# Side-chain swaps in a minibinder for GlpE

The starting design is an 85-residue helical minibinder that sits against helices and loops of the thiosulfate sulfurtransferase GlpE from a Gammaproteobacteria bacterium. Every structure here, and every gain, loss or tie, is computed rather than measured.

Target sequence: MNFTRISVEEAAELIRENPGTVQIADIRDDESFETRHIDSAVHLHNSNLPEFLEQGNLEEPLLVYCYHGNMSQSAAAFFAEQGFKQAFSIDGGFEAWELLKQQA

Starting binder: MVRGEEALRRFRELLEKFKEANRRDEPPDEEEMREARRLLEQILDPEGLRRLAERYGVGRNVDKSIDFLIKIFPGAIESFIEELE

Here is the predicted structure of the unmutated complex.
Amino acid sequence: MNFTRISVEEAAELIRENPGTVQIADIRDDESFETRHIDSAVHLHNSNLPEFLEQGNLEEPLLVYCYHGNMSQSAAAFFAEQGFKQAFSIDGGFEAWELLKQQA
Amino acid sequence: MVRGEEALRRFRELLEKFKEANRRDEPPDEEEMREARRLLEQILDPEGLRRLAERYGVGRNVDKSIDFLIKIFPGAIESFIEELE
Repeated sequence: MNFTRISVEEAAELIRENPGTVQIADIRDDESFETRHIDSAVHLHNSNLPEFLEQGNLEEPLLVYCYHGNMSQSAAAFFAEQGFKQAFSIDGGFEAWELLKQQA
Repeated sequence: MVRGEEALRRFRELLEKFKEANRRDEPPDEEEMREARRLLEQILDPEGLRRLAERYGVGRNVDKSIDFLIKIFPGAIESFIEELE
């Protein structure tokens, strides 16, 4: 199944253009998520993964991110395999997202 | 049911390495991934593997989905095994 790589600029635009409908999944560790994360992101971890798979909206975009954009590609591929029609991996991960927000 | 204390010990050792690789945002070593998958199949009997697959929605491509769970969510696999103990 196919997933799509997306830049942080493209991800920010997608979120802005689809308020309330874009799904955002953070696969980093607990401390990283608790310290800072993308607004409205769901922290995916071992205890809530089955629930997320059941409750996720397969028809709406899903943005997956990790620290630097490597492991999120594997995760986005996994979600595409589960039926998510628009699974995206954010290039550069949360690090790039933070840099983008600092430019504002 | 969990079997083989030696296999379980080695498997947990690999899961810790995968957790560390995840924190560095690096894919795990491919040979170690294959070893981890073989060990999981030694540790879990067919019923245990079926329950894992049902728990995480991995019915469409079971092998690929289990590999993703080990790679991306090693803690989920560890917690599942602890439930069986």

The binder's Asp25 hydrogen-bonds to the target backbone from His68 to Met71. Its Tyr56, Phe68, Ile72 and Phe73 cover a largely hydrophobic surface that includes target Leu44, Leu49, Met71 and Phe78. Binder Ser79 hydrogen-bonds to target Asn46, while binder Arg23 and Lys64 form salt bridges with target Asp29 and Glu81, respectively. Each variant makes one swap in the template, meaning the best design so far, and is compared with it.

1. What does Ser79 to Glu do in the binder's fifth helix? The variant ranks higher and becomes the template. Glutamate keeps serine's hydrogen bond to target Asn46, and its longer reach may let the binder settle differently. Among other shifts, binder Val58 now meets target Leu49, and binder Tyr56 trades target Pro50 for Asn46.

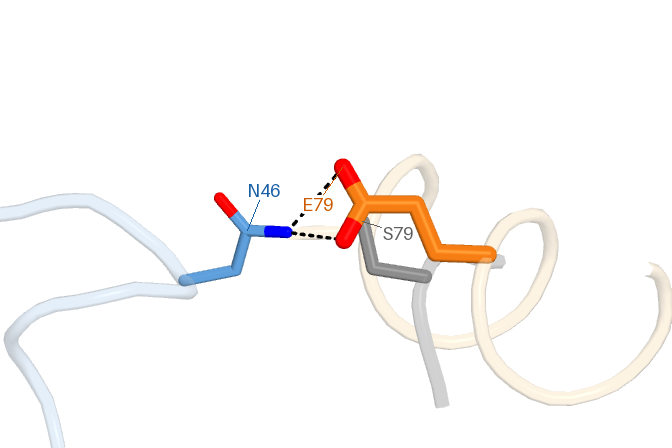
Ser79 to Glu beside target Asn46, with the old side chain in gray, the new one in orange and the target in blue. Here and below, any dashes link polar atoms that lie close in one sampled model; the discussion ignores those that don't recur across predictions.

2. How does Phe73 to Met fare in the loop before that helix? It is predicted to bind more weakly. Methionine reaches the same target residues, Leu44, His45 and Leu49, but a flexible chain probably fills the space less well than a flat ring.

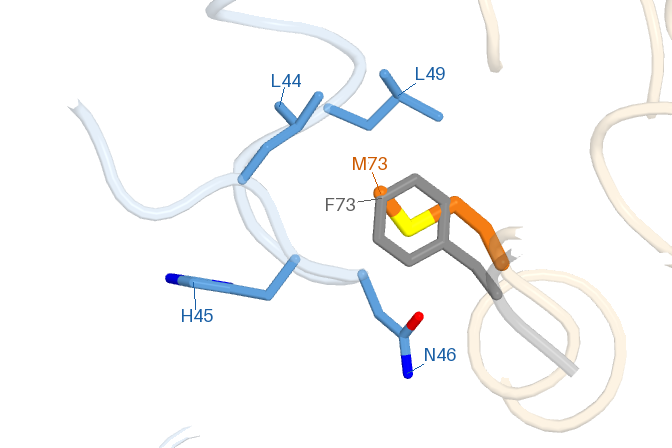
Phe73 to Met, with target Leu44, His45, Asn46 and Leu49.

3. Does Arg23 to Gln, in the first helix, make a difference? The ranking is about the same, so the template stays. Arginine's starting salt bridge is already absent in the template, where it only grazes target Tyr67. Glutamine brushes Tyr67 and Asp29, so there seems little to lose.

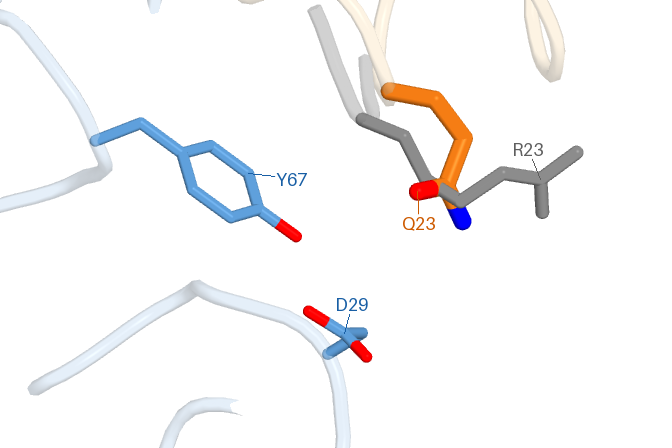
Arg23 to Gln, with target Asp29 and Tyr67.

4. What about Val58 to Ser, in the loop after the third helix? The calculation has no clear preference, and valine stays. Serine gives up the packing against target Leu49 and Phe78 for a faint touch on Gln82. The contacts do not explain why that loss is tolerated.

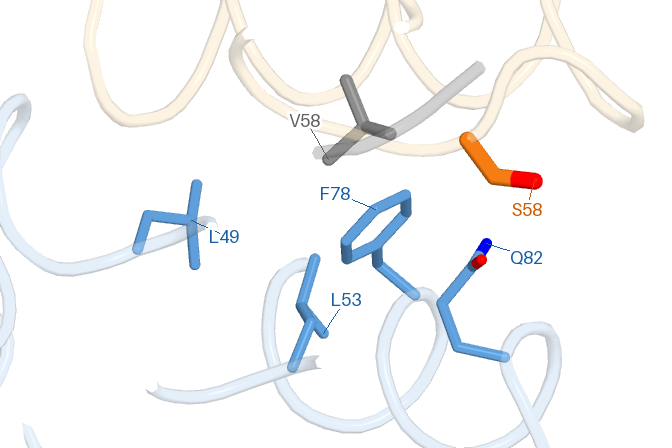
Val58 to Ser, with target Leu49, Leu53, Phe78 and Gln82.

5. What comes of Ala76 to Gly in the fifth helix? This variant is predicted to bind more tightly, and the swap is carried forward. Alanine rests against target Asn46, whereas glycine hardly reaches it. Removing the methyl group may ease crowding around the asparagine.

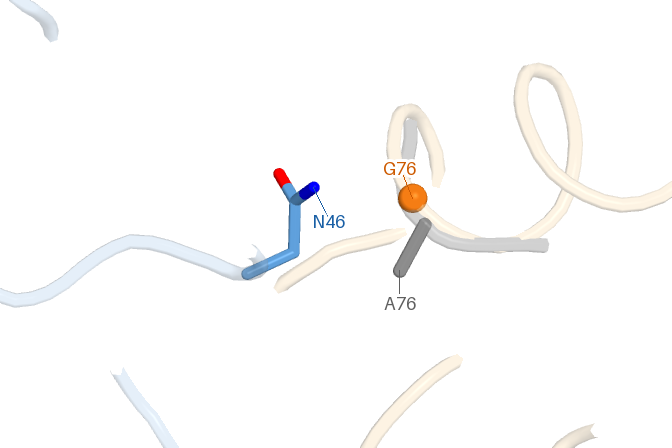
Ala76 to Gly, with target Asn46.

6. How does the calculation treat Glu32 to Asp in the second helix? It favors the swap, which joins the template. Neither side chain has a lasting contact with the target. Binder Ile72 gains packing against target Ala75, so the effect may be indirect, but its cause is unclear.

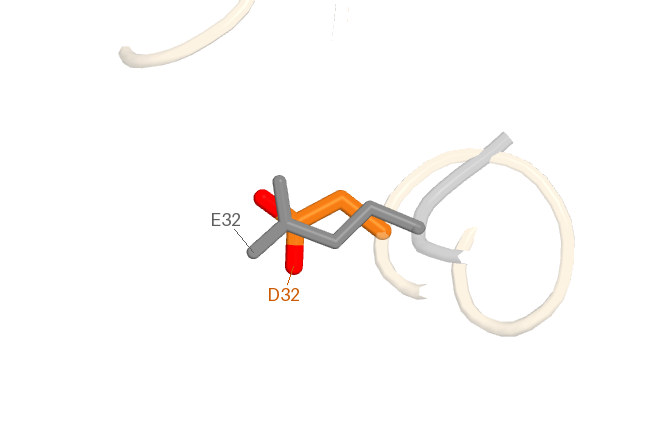
Glu32 to Asp, with no target residue close enough to draw.

7. What does Val58 to Ser do in this updated template? It now ranks lower. Serine again loses target Leu49 and Phe78, only skimming Leu53 and Gln82, and binder Ile72 loses its new contact with target Ala75. The value of a hydrophobic contact apparently depends on the rest of the design.

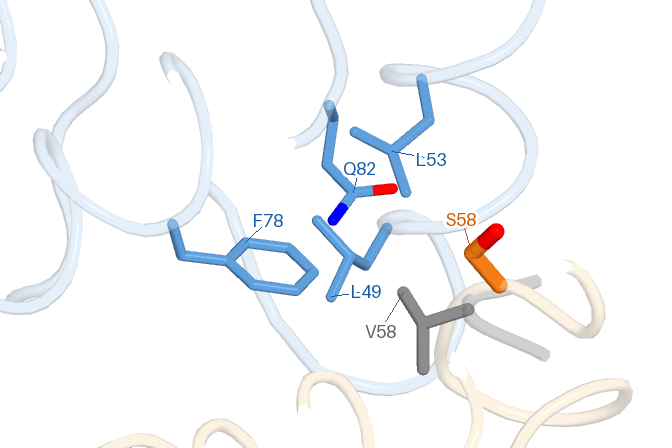
Val58 to Ser, shown with target Leu49, Leu53, Phe78 and Gln82.

8. And Phe73 to Met on the same template? The calculation strongly disfavors it. Both side chains lie against target Leu44, His45, Asn46 and Leu49, but with methionine, neighboring binder Ile72 loses target Ile27 and Ala75. The ring may both fill its own site and position its neighbor.

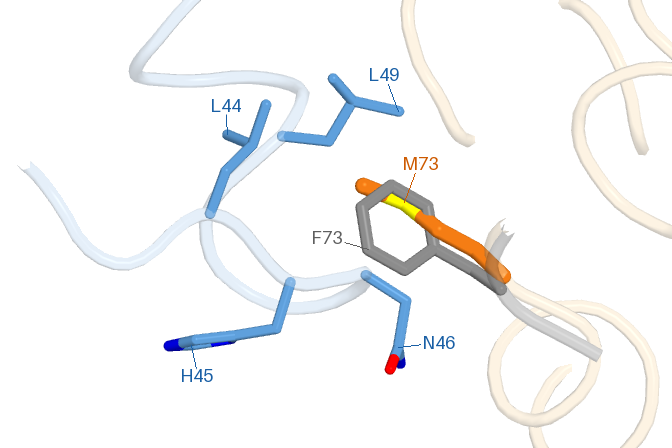
Phe73 to Met, shown with target Leu44, His45, Asn46 and Leu49.

9. Where does Ser65 to Thr, in the fourth helix, land? It ranks below the template. Threonine packs against target Phe78, which serine only grazes, but binder Val58 loses its own contact with that ring. The added methyl group may displace a more useful partner.

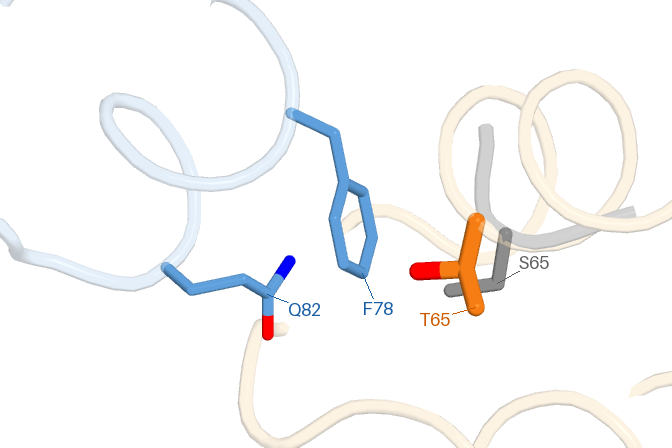
Ser65 to Thr, with target Phe78 and Gln82.

10. What is the effect of Gln42 to Glu in the second helix? Predicted binding is essentially unchanged, and the swap is not kept. Neither residue stays in touch with the target, so the added negative charge probably has little to act on there.

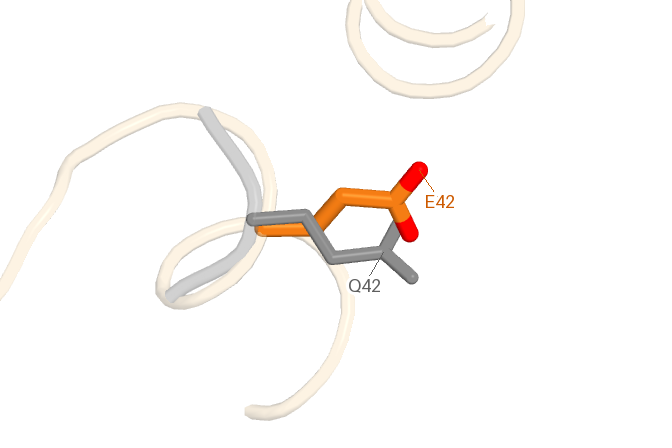
Gln42 to Glu, with no target residue in drawing range.

11. How does Ile70 to Phe play out in the fourth helix? The variant ranks far lower. Neither side chain makes a steady target contact, so direct contacts do not explain the drop. The larger ring might disturb the binder's own packing, in a helix that carries Phe68 and Ile72.

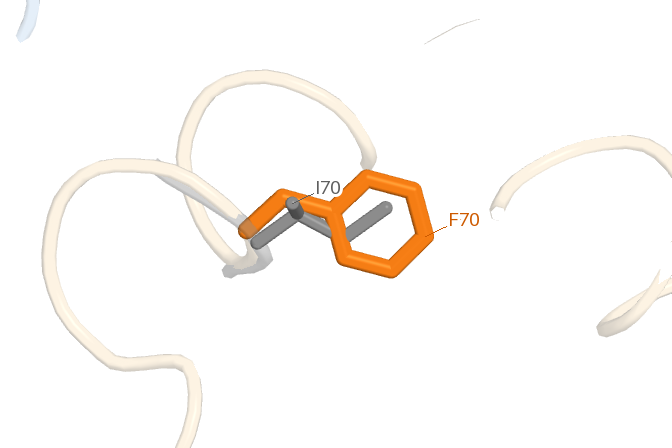
Ile70 to Phe, with no target residue near enough to show.

12. What happens with Arg60 to Leu, in the loop before the fourth helix? It is predicted to bind much more weakly. Neither residue engages the target consistently, and no contacts change elsewhere. One guess is that the loop needs a polar or charged residue here to hold its shape.

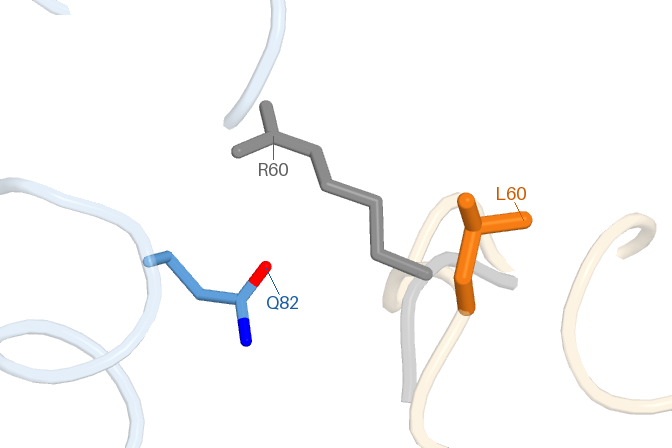
Arg60 to Leu, with target Gln82.

13. What follows from Tyr56 to Val in the third helix? The design falls far down the ranking. Tyrosine lies against target Asn46, while the shorter valine only brushes Leu53. Binder Asp25, Val58 and Ile72 also shed contacts, suggesting that tyrosine helps seat the wider interface.

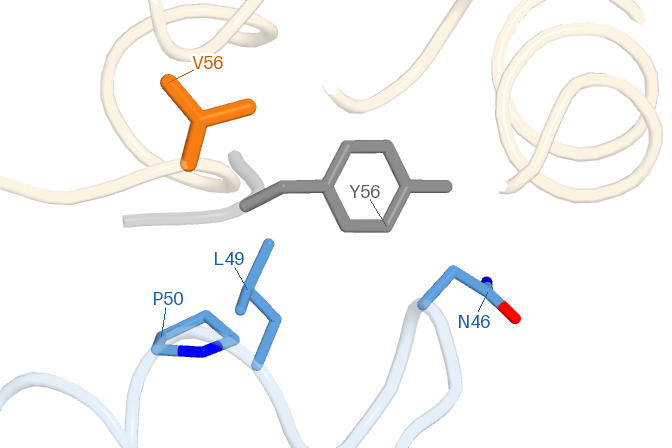
Tyr56 to Val, with target Asn46, Leu49 and Pro50.

14. How about Gly57 to Tyr, in the adjoining loop? This swap is heavily disfavored by the calculation. Tyrosine packs against target Leu53, which glycine scarcely reaches, but binder Val58 loses target Phe78. Glycine allows backbone angles that other residues resist, and this loop may rely on them.

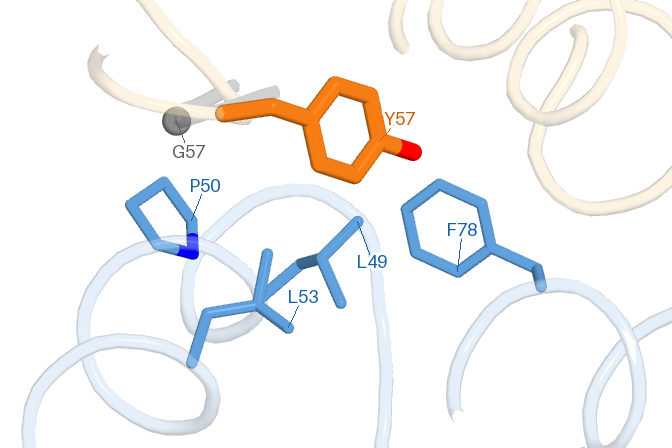
Gly57 to Tyr, with target Leu49, Pro50, Leu53 and Phe78.

15. What does Ser65 to Leu bring? The prediction is weaker binding. Like threonine, leucine meets target Phe78 while binder Val58 loses it, and here binder Tyr56 also shifts from target Asn46 to Leu49 and Pro50. Both replacements suggest that this position has little room for bulk.

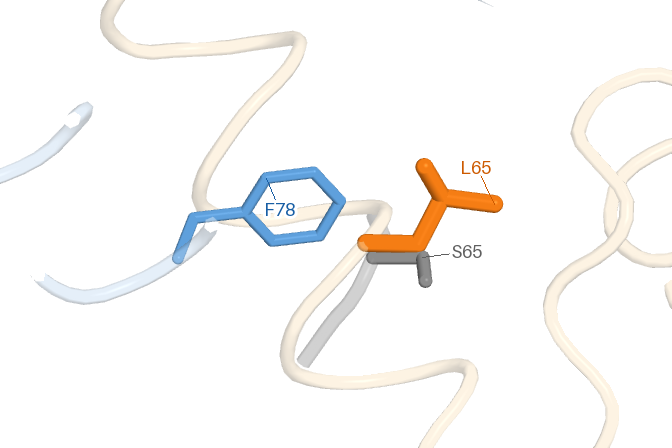
Ser65 to Leu, with target Phe78.

16. How does Asp25 to Thr compare, in the loop after the first helix? It ranks lower. Threonine still contacts target Tyr67 and hydrogen-bonds to His68, but the network along the backbone from His68 to Met71 is gone. A carboxylate can accept hydrogen bonds from a run of backbone NH groups, which a hydroxyl probably cannot match.

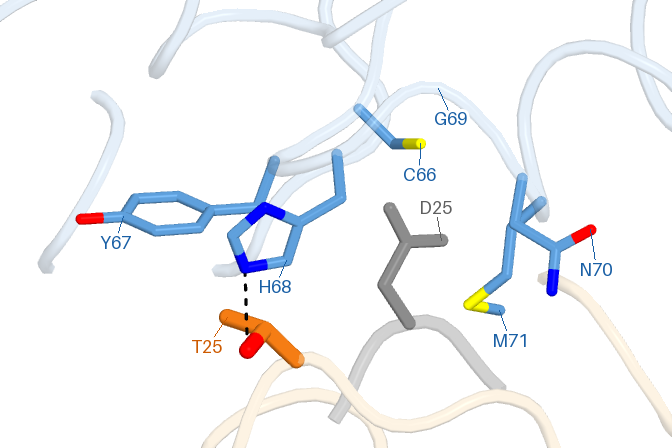
Asp25 to Thr, with target residues Cys66 through Met71.

17. Does Glu26 to Ala, next along that loop, change anything? The variant ranks about level with the template and is not adopted. Both residues make only glancing contact with target Met71, so this acid appears to contribute little.

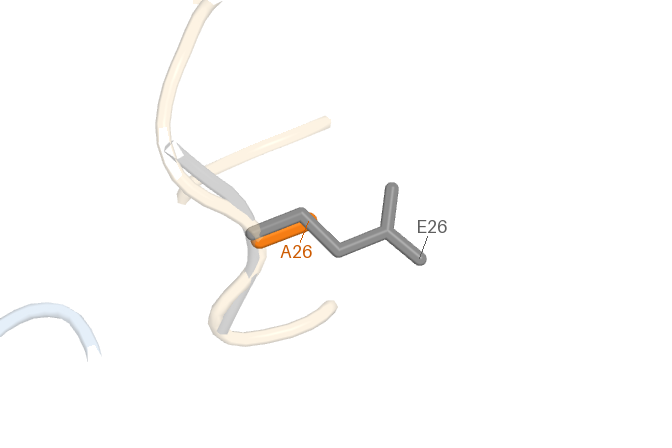
Glu26 to Ala, with no target residue drawn.

The best design overall combines Ser79 to Glu, Ala76 to Gly and Glu32 to Asp. It ranks far higher than the start, and its interface is predicted with confidence.

Final binder: MVRGEEALRRFRELLEKFKEANRRDEPPDEEDMREARRLLEQILDPEGLRRLAERYGVGRNVDKSIDFLIKIFPGGIEEFIEELE

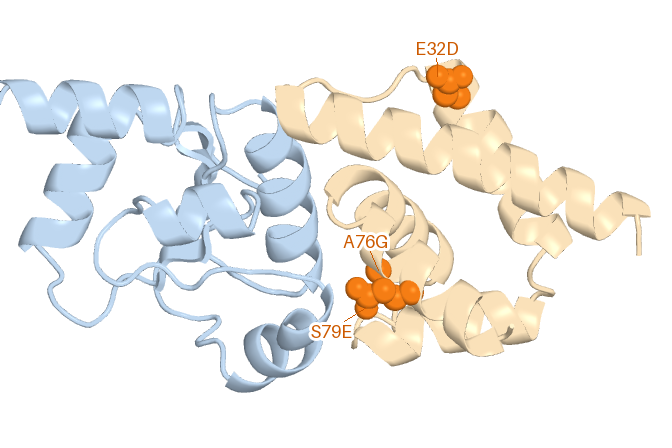
The final complex, with the target in pale blue, the binder in pale orange and the side chains changed at positions 32, 76 and 79 as orange spheres.

Against this target, the predictions favor a polar anchor combined with a close hydrophobic fit. Binder Asp25 supplies the anchor, a carboxylate facing the target backbone from His68 to Met71. Binder Val58, Phe68, Ile72 and Phe73 cover the surface formed by target Ile27, Leu44, Leu49, Met71, Ala75 and Phe78, with a ring preferred over methionine at 73. Around target Asn46, the favored binder residues are a large aromatic Tyr56, a hydrogen-bonding Glu79 and a minimal Gly76. Binder Lys64 pairs with target Glu81, although no swap tests it, Phe68 or Ile72.

The predictions also favor keeping binder Gly57 and Ser65 small, since larger residues there gain a contact yet rank lower. Away from direct contact, they prefer aspartate to glutamate at binder position 32, and argue against leucine in place of Arg60 or phenylalanine in place of Ile70.